The target was a DUF4249 family protein from Cytophagales, and the chain modelled may be only one domain of it. The binder was a 92-residue minibinder built from helices. Every structure and every binding effect described here was computed, and none was measured at the bench.

Target sequence: MKKTIYLLTVVTTIFLTGCQNENSVNPRPTEEIVSTVTISGRVRAELVTTNAVLENAPDGLKIVAEISTRDLAQNPSSSITYPNKYYETTLSNGQYSINVEAGPFGSTVRLYFPDFRADVQTASTPVSTLFSGATRTDFVVKGVSSIVDFNY

Starting design: SKKKKIAKVIKKIQKEFQKDYVTGDPREVVEELLKEMEKLPDLASEDKPLEKQIKKLAKALKDDDASDEELFRLAIEFMRELAKLYNKLEDQ

A model of the two together, with the target as the first chain:
């Protein structure tokens, strides 16, 4: 099926305000205090069944991080709809690194590892195999490194 | 230092979120949070918002009827208070 449906191209603009005196009783957040935090990790899959060591997952896999912009607000309101914000990166040499925004109280991050199909090397002929992705939850805070490894 | 201790707790719980989210037992995340905070009694006593959150987690853990969703929400709220304290110390 078309994998391009899983590629999130939505770009959410970060709104920064220098004025912090706005009254927060309005239905919109009045200020956002954000910092960039890097999430990194190694991604592996069993692409060779005759070897006990997992291989690097294929280059080019799109890894997506998702936060709610509610986490970027200093005084979030239950009456405001906070859209999600998406970040993506591409796996290279079994590794990824993605920058996400941590709000004033940190951010809860959902990491999406995609499905992919590959020929698995066996003792005999290669076998076309579907590797199922997953979602992982992470929590990011300014100044605290985050490592999320994933094995298919 | 206090900042390093908080960072260690955050990193420990990051790993618990990654493990338990897949298997779906947020009660274990809450238990690990409380366990880590028991190692840092001075930190909890010095920050009233954090002390309040610790009491919420402990109460929820003892409530056999607390849902997984409620426990997960409380764990996130606690992590948010840790992050706030961590960021406040960095501003010094």
């Amino acid at each position: 099926m078309k994998k391009t449906i899983y590629l999130l191209t939505v770009v959410t603009t970060i709104f920064l305000t220098g004025c912090q005196n706005e009254n927060s009783v309005n239905p919109r957040p009045t200020e956002e205090i954000v910092s960039t935090v890097t999430i990194s990790g190694r991604v592996r899959a069993e692409l060779v069944t005759t070897n006990a060591v997992l291989e690097n997952a294929p280059d080019g896999l799109k890894i997506v991080a998702e936060i709610s912009t509610r986490d970027l607000a200093q005084n979030p309101s239950s009456s405001i709809t906070y859209p999600n914000k998406y970040y993506e990166t591409t796996l290279s040499n079994g590794q990824y690194s993605i920058n996400v925004e941590a709000g004033p109280f940190g951010s809860t991050v959902r990491l999406y590892f995609p499905d992919f199909r590959a020929d698995v090397q066996t003792a005999s002929t290669p076998v076309s195999t579907l590797f199922s992705g997953a979602t992982r939850t992470d929590f990011v805070v300014k100044g605290v490194s985050s490592i999320v490894d994933f094995n298919y | 230092s206090k900042k390093k201790k908080i960072a260690k707790v955050i990193k420990k719980i990051q790993k618990e979120f990654q493990k338990d989210y897949v298997t779906g037992d947020p009660r274990e995340v809450v238990e690990e949070l409380l366990k880590e905070m028991e190692k840092l009694p001075d930190l909890a006593s010095e920050d009233k918002p954090l002390e309040k959150q610790i009491k919420k987690l402990a109460k929820a853990l003892k409530d056999d009827d607390a849902s997984d969703e409620e426990l997960f929400r409380l764990a996130i709220e606690f992590m948010r208070e840790l992050a706030k304290l961590y960021n406040k110390l960095e501003d010094q």

In its predicted pose, the starting design laid two helices, its first and its fifth, against the target. From helix 1, I10 and K11 sat against the target's V141 and V144, F17 lay on T137, and Q14 and Q18 hydrogen-bonded to the backbone of F139 and I147. From helix 5, M79, R80, A83, K84 and Y86 covered a patch around F105, F139, V141 and V144. R80 also formed a salt bridge with D71, and N87 hydrogen-bonded to the backbone of P104. The surface was therefore mostly greasy, with polar contacts spread through it.

### Candidate 1: A83G

The first mutation replaced the binder's A83, in helix 5, with glycine. The alanine's small methyl group had rested against the target's F105, F139 and V141. The candidate ranked far worse than the starting design, which remained the best design so far. The model no longer placed the complex with confidence, so no new contacts could be read. A likely reason is that glycine has no side chain to fill the space between those three residues.

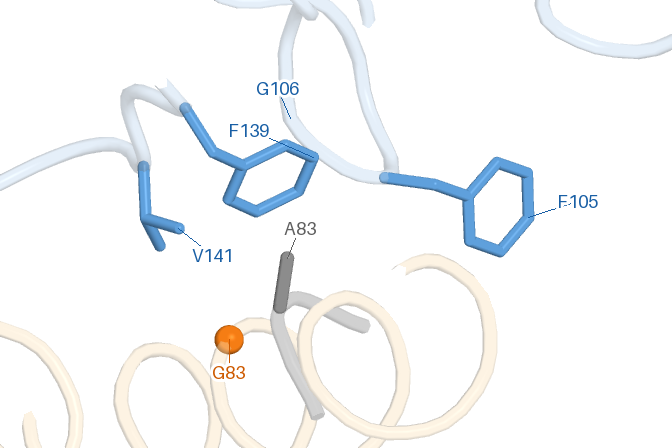
Close-up of A83G near the target's F105, G106, F139 and V141, with the old side chain in gray, the new one in orange and the target's residues in blue. These views use one predicted model apiece and draw its polar contacts as dashes; a bond that most other predictions lack is treated as absent in the text.

### Candidate 2: M79Q

M79, also in helix 5, became glutamine. The methionine had covered the target's F139 with a long, flexible, nonpolar side chain. Predicted affinity was much lower, and the starting design was kept. Here too the modelled complex lost its well-defined arrangement. Glutamine is similar in length but ends in a polar amide, which probably suits an aromatic neighbor less well than methionine does.

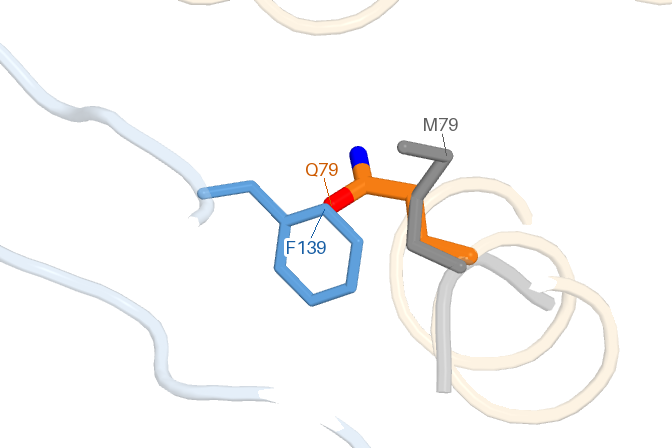
Close-up of M79Q beside the target's F139.

### Candidate 3: A7T

This mutation was near the start of helix 1, where A7 only grazed the target's V144. Threonine adds a little bulk and a hydroxyl. The candidate ranked level with the best design so far, which stayed in place. T7 now rested properly against V144, and the binder's F17, unchanged itself, picked up a contact with F139. These gains brought no predicted benefit, and the contacts alone do not say why.

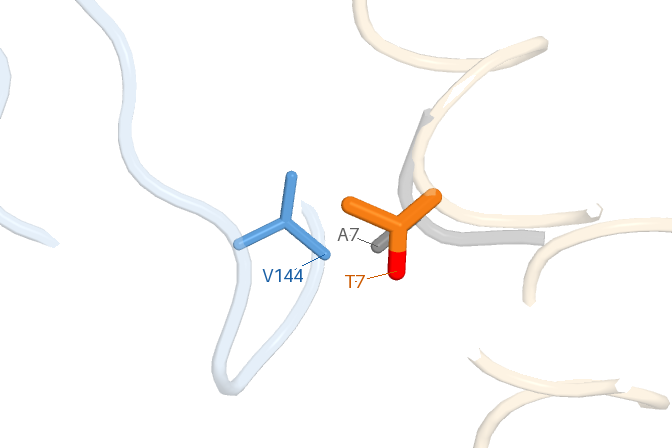
Close-up of A7T beside the target's V144.

### Candidate 4: Y86F

Y86, toward the end of helix 5, had its ring against the target's V141 and V144. Phenylalanine keeps the ring and drops the hydroxyl. By the score the two designs were practically equal, and the best design so far did not change. F86 touched the same two valines. The hydroxyl seemed to matter little, presumably because the ring supplies the nonpolar surface that the valines meet.

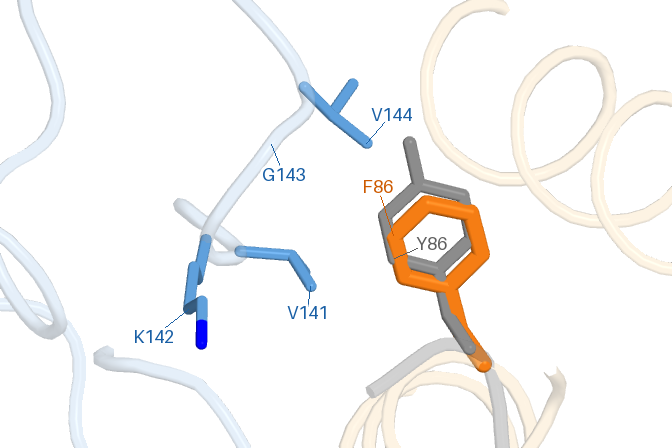
Close-up of Y86F near the target's V141, K142, G143 and V144.

### Candidate 5: V22Y

V22 sat in the loop after helix 1, only just within reach of the target's R136. Tyrosine offered a much larger, aromatic side chain. Predicted affinity was essentially unchanged, and the starting design was retained. Y22 settled into no lasting contact with the target. The extra size may simply have had no partner there.

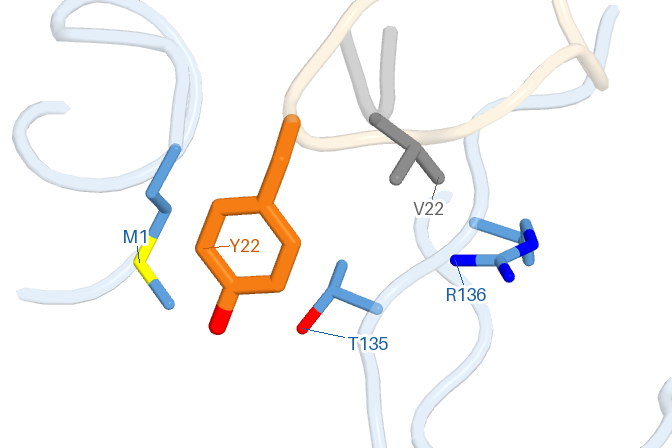
Close-up of V22Y near the target's M1, T135 and R136.

### Candidate 6: Y86N

Position 86 was tried again, this time with asparagine in place of the tyrosine that lay on the target's V141 and V144. The mutation was predicted to destabilize the complex strongly, so Y86 stayed. The model gave no dependable placement for this candidate. Asparagine is small and polar and has no ring, so it probably could not replace the nonpolar cover over the two valines. That agrees with Y86F, which kept the ring and held its rank.

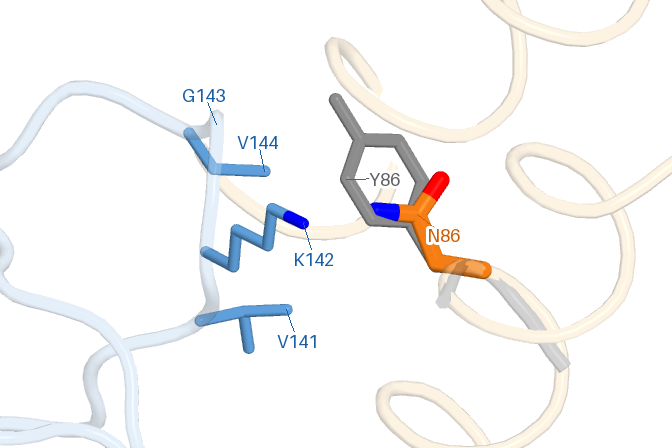
Close-up of Y86N, laid onto the earlier design's pose, near the target's V141, K142, G143 and V144.

### Candidate 7: I10F

I10, in helix 1, had its branched side chain against the target's V141. Phenylalanine is also nonpolar, but it is bulkier and carries a flat ring. The candidate was far inferior by the score, and the best design so far was unchanged. Its binding pose could not be trusted, so any new contacts remain unknown. Since both residues are greasy, the larger size of the ring is the likelier problem.

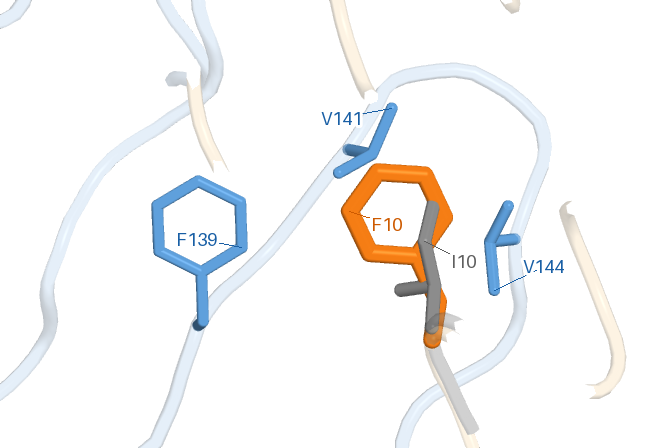
Close-up of I10F, laid onto the earlier design's pose, near the target's F139, V141 and V144.

### Candidate 8: Q14Y

One helical turn further along, Q14 used its side chain to hydrogen-bond to the backbone of the target's F139, and it also touched S146. Tyrosine replaced that amide with a large ring bearing a hydroxyl. The candidate ranked far worse, and Q14 was kept. The prediction did not settle on a reliable complex. The amide was probably hard to replace here, because tyrosine is both bulkier and different in its polar group.

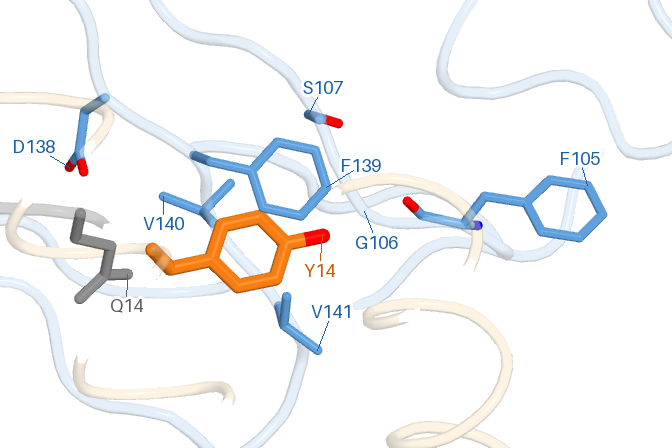
Close-up of Q14Y, laid onto the earlier design's pose, near the target's F105, G106, S107, D138, F139, V140 and V141.

### Candidate 9: R80L

R80, in helix 5, did two jobs: it formed a salt bridge with the target's D71 and lay along F105 and F139. Leucine could offer nonpolar contact but no charge. Predicted affinity fell steeply, and the starting design was still the one to beat. The modelled interface was too uncertain to read. Loss of the positive charge facing D71 probably contributed.

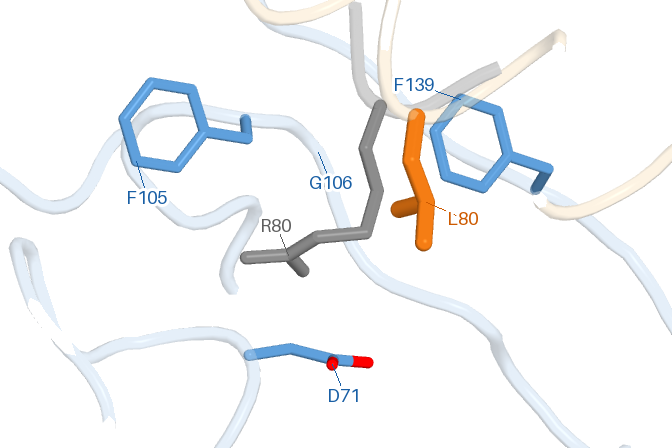
Close-up of R80L near the target's D71, F105, G106 and F139.

### Candidate 10: G24L

G24 lay in the loop after helix 1 and had no steady contact with the target. Leucine gave this bare position a sizable nonpolar side chain. The candidate ranked better than the starting design and became the best design so far. L24 itself still made no lasting contact. The changes appeared nearby: F17 reached F139, while the backbone of Q18 hydrogen-bonded to R136 and to the backbone of T137. Those gains may account for the better rank, but the contacts do not show how L24 brought them about.

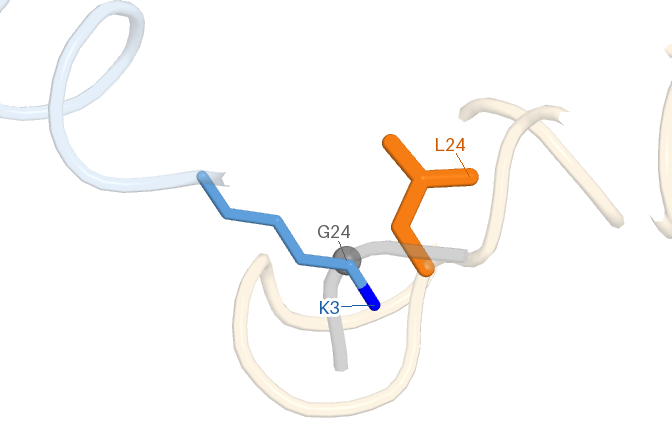
Close-up of G24L near the target's K3, with the old binder laid onto the new pose.

### Candidate 11: E69I

With L24 in place, the next mutation was at E69 in helix 5, an acidic residue with no steady target contact. Isoleucine removed the charge and added a branched nonpolar side chain. The mutation was predicted to stabilize the complex, and the design carrying G24L/E69I became the best so far. I69 lay against the target's Y6 and V10. The binder's Y21 also gained contacts with T4 and L8 and a hydrogen bond to T137, while the backbone hydrogen bond from Q18 to R136 was lost. A nonpolar side chain probably suits Y6 and V10 better than a charged one.

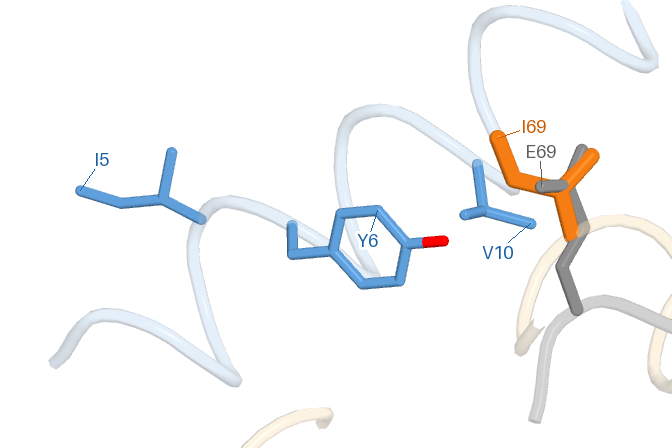
Close-up of E69I near the target's I5, Y6 and V10.

### Candidate 12: N87E

N87, near the end of helix 5, hydrogen-bonded through its side chain to the backbone of the target's P104. Glutamate is longer and carries a negative charge. The candidate ranked far worse than the best design so far, which was kept. No trustworthy arrangement of the two chains came out of the model. The loss of asparagine's compact, neutral amide is a plausible cause.

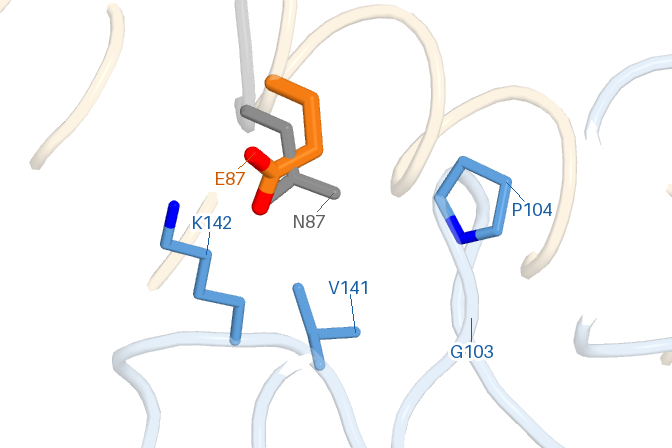
Close-up of N87E near the target's G103, P104, V141 and K142.

### Candidate 13: R80K

Position 80 came up again, now with lysine. In the best design so far, R80 held its salt bridge with D71 and lay on F105 and F139, though it also sat close to the like-charged R70. Despite the conserved charge, the candidate was far inferior by the score, and R80 stayed. K80 kept the salt bridge and both aromatic contacts. Elsewhere, the backbone hydrogen bond from L24 to K3 and the contact between the binder's D68 and the target's Y6 disappeared. The contacts at position 80 do not explain so large a drop; they show only that a positive charge was not enough.

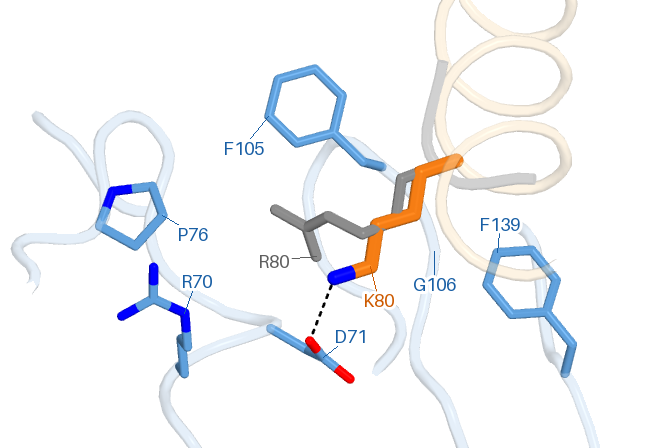
Close-up of R80K near the target's R70, D71, P76, F105, G106 and F139.

### Candidate 14: F17H

F17, in helix 1, had its ring against the target's T137 and F139. Histidine also has a ring, but a smaller and more polar one. The mutation was predicted to destabilize the complex severely, and the best design so far stood. The model offered no firm placement. Histidine probably gave up too much nonpolar surface beside F139.

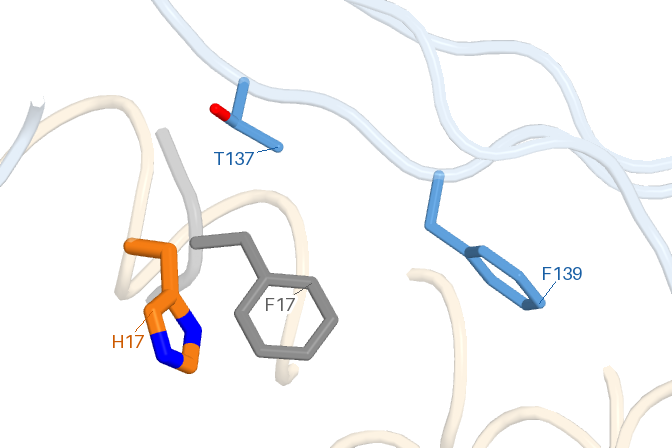
Close-up of F17H near the target's T137 and F139.

### Candidate 15: N87K

Lysine was now tried in place of N87, whose side chain still hydrogen-bonded to the backbone of P104. This swapped the neutral amide for a long, positively charged chain. Predicted affinity was again far lower, and N87 was retained. As with glutamate, the complex was not confidently resolved. Both replacements were charged and lacked the amide, so its loss remains the simplest reading.

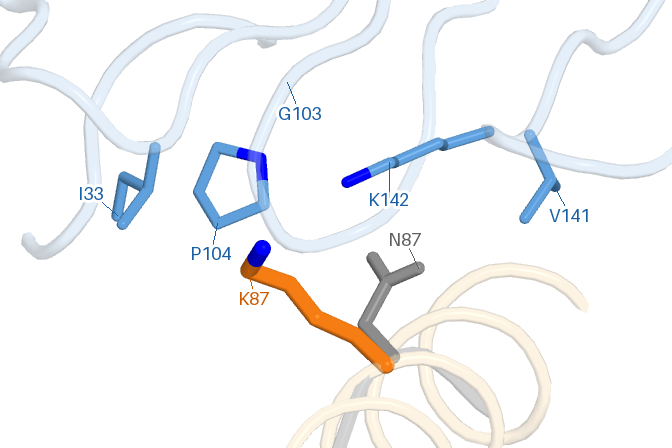
Close-up of N87K near the target's I33, G103, P104, V141 and K142.

### Candidate 16: A83L

A83 still sat against F105, F139 and V141, and this time it was enlarged to leucine. The candidate ranked far worse, leaving the best design so far untouched. Its pose was too uncertain for contacts to be assigned. Leucine is nonpolar like alanine, so its added bulk is the probable difficulty. Glycine had fared badly as well, which suggests a narrow size limit.

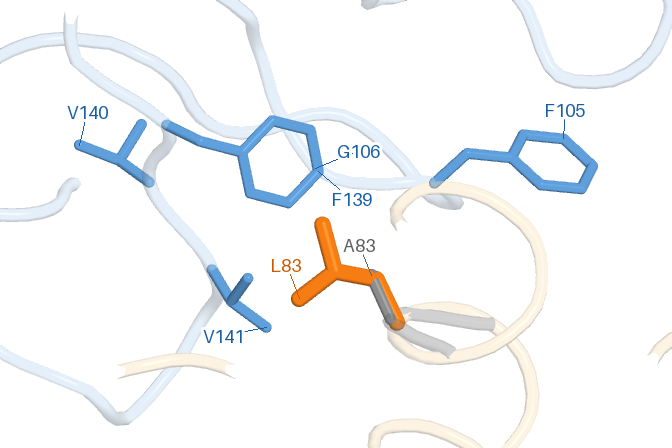
Close-up of A83L, laid onto the earlier design's pose, near the target's F105, G106, F139, V140 and V141.

### Candidate 17: L24V

The last mutation returned to position 24. In the best design so far, L24 touched the target's L7, and its backbone hydrogen-bonded to K3. Valine is nonpolar too, but shorter. The candidate was far inferior by the score, and L24 was kept. V24 made no lasting contact, and the neighboring Y21 lost its contacts with T4, L7 and L8. The shorter side chain probably could not cover L7 as leucine had.

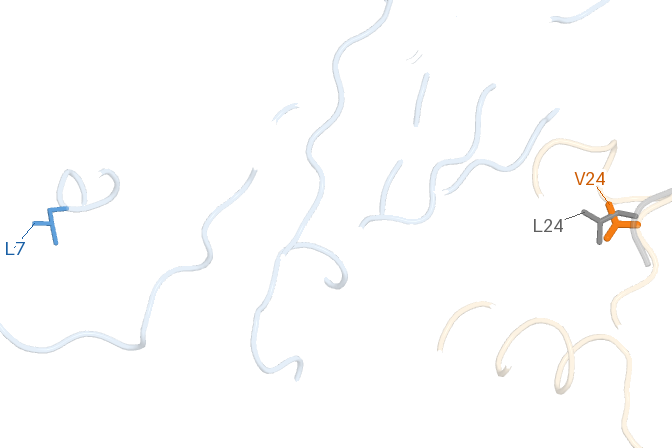
Close-up of L24V near the target's L7.

### The final design

The overall best was the starting design with G24L/E69I, which ranked far better than the start. Its interface was confidently predicted. The contacts of helices 1 and 5 were largely kept, and Y21, L24 and I69 now reached the target's N-terminal helix.

Final design: SKKKKIAKVIKKIQKEFQKDYVTLDPREVVEELLKEMEKLPDLASEDKPLEKQIKKLAKALKDDDASDIELFRLAIEFMRELAKLYNKLEDQ

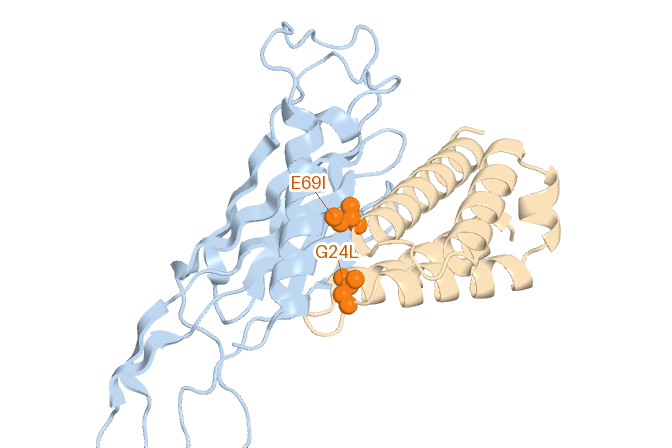
The whole final complex, with the target in pale blue, the binder in pale orange and the side chains that differ from the start shown as orange spheres.

### What this target wants from a binder

The predictions favor a nonpolar core with a few exact polar contacts. Around F139, V141 and V144, they favor phenylalanine at 17, methionine at 79, isoleucine at 10 and an aromatic ring at 86, where tyrosine and phenylalanine ranked alike. Position 83 favors alanine: both glycine and leucine ranked far worse.

Polar positions looked equally demanding. Glutamine at 14 and asparagine at 87 each reached target backbone, and no replacement tried there held up. Arginine at 80 faced D71 and two aromatics; neither leucine nor lysine could stand in, although lysine's failure is unexplained.

Near the target's N-terminal helix, the predictions favor leucine at 24 over glycine or valine, and isoleucine at 69 over glutamate. How leucine at 24 first helped is less clear, since its own contacts appeared only later.

What to avoid is extra bulk at 10 or 83, polar swaps at 79 or 86, and charge at 87. Positions 7 and 22 appeared tolerant of the single change tried at each, and a new contact at 7 brought no predicted gain.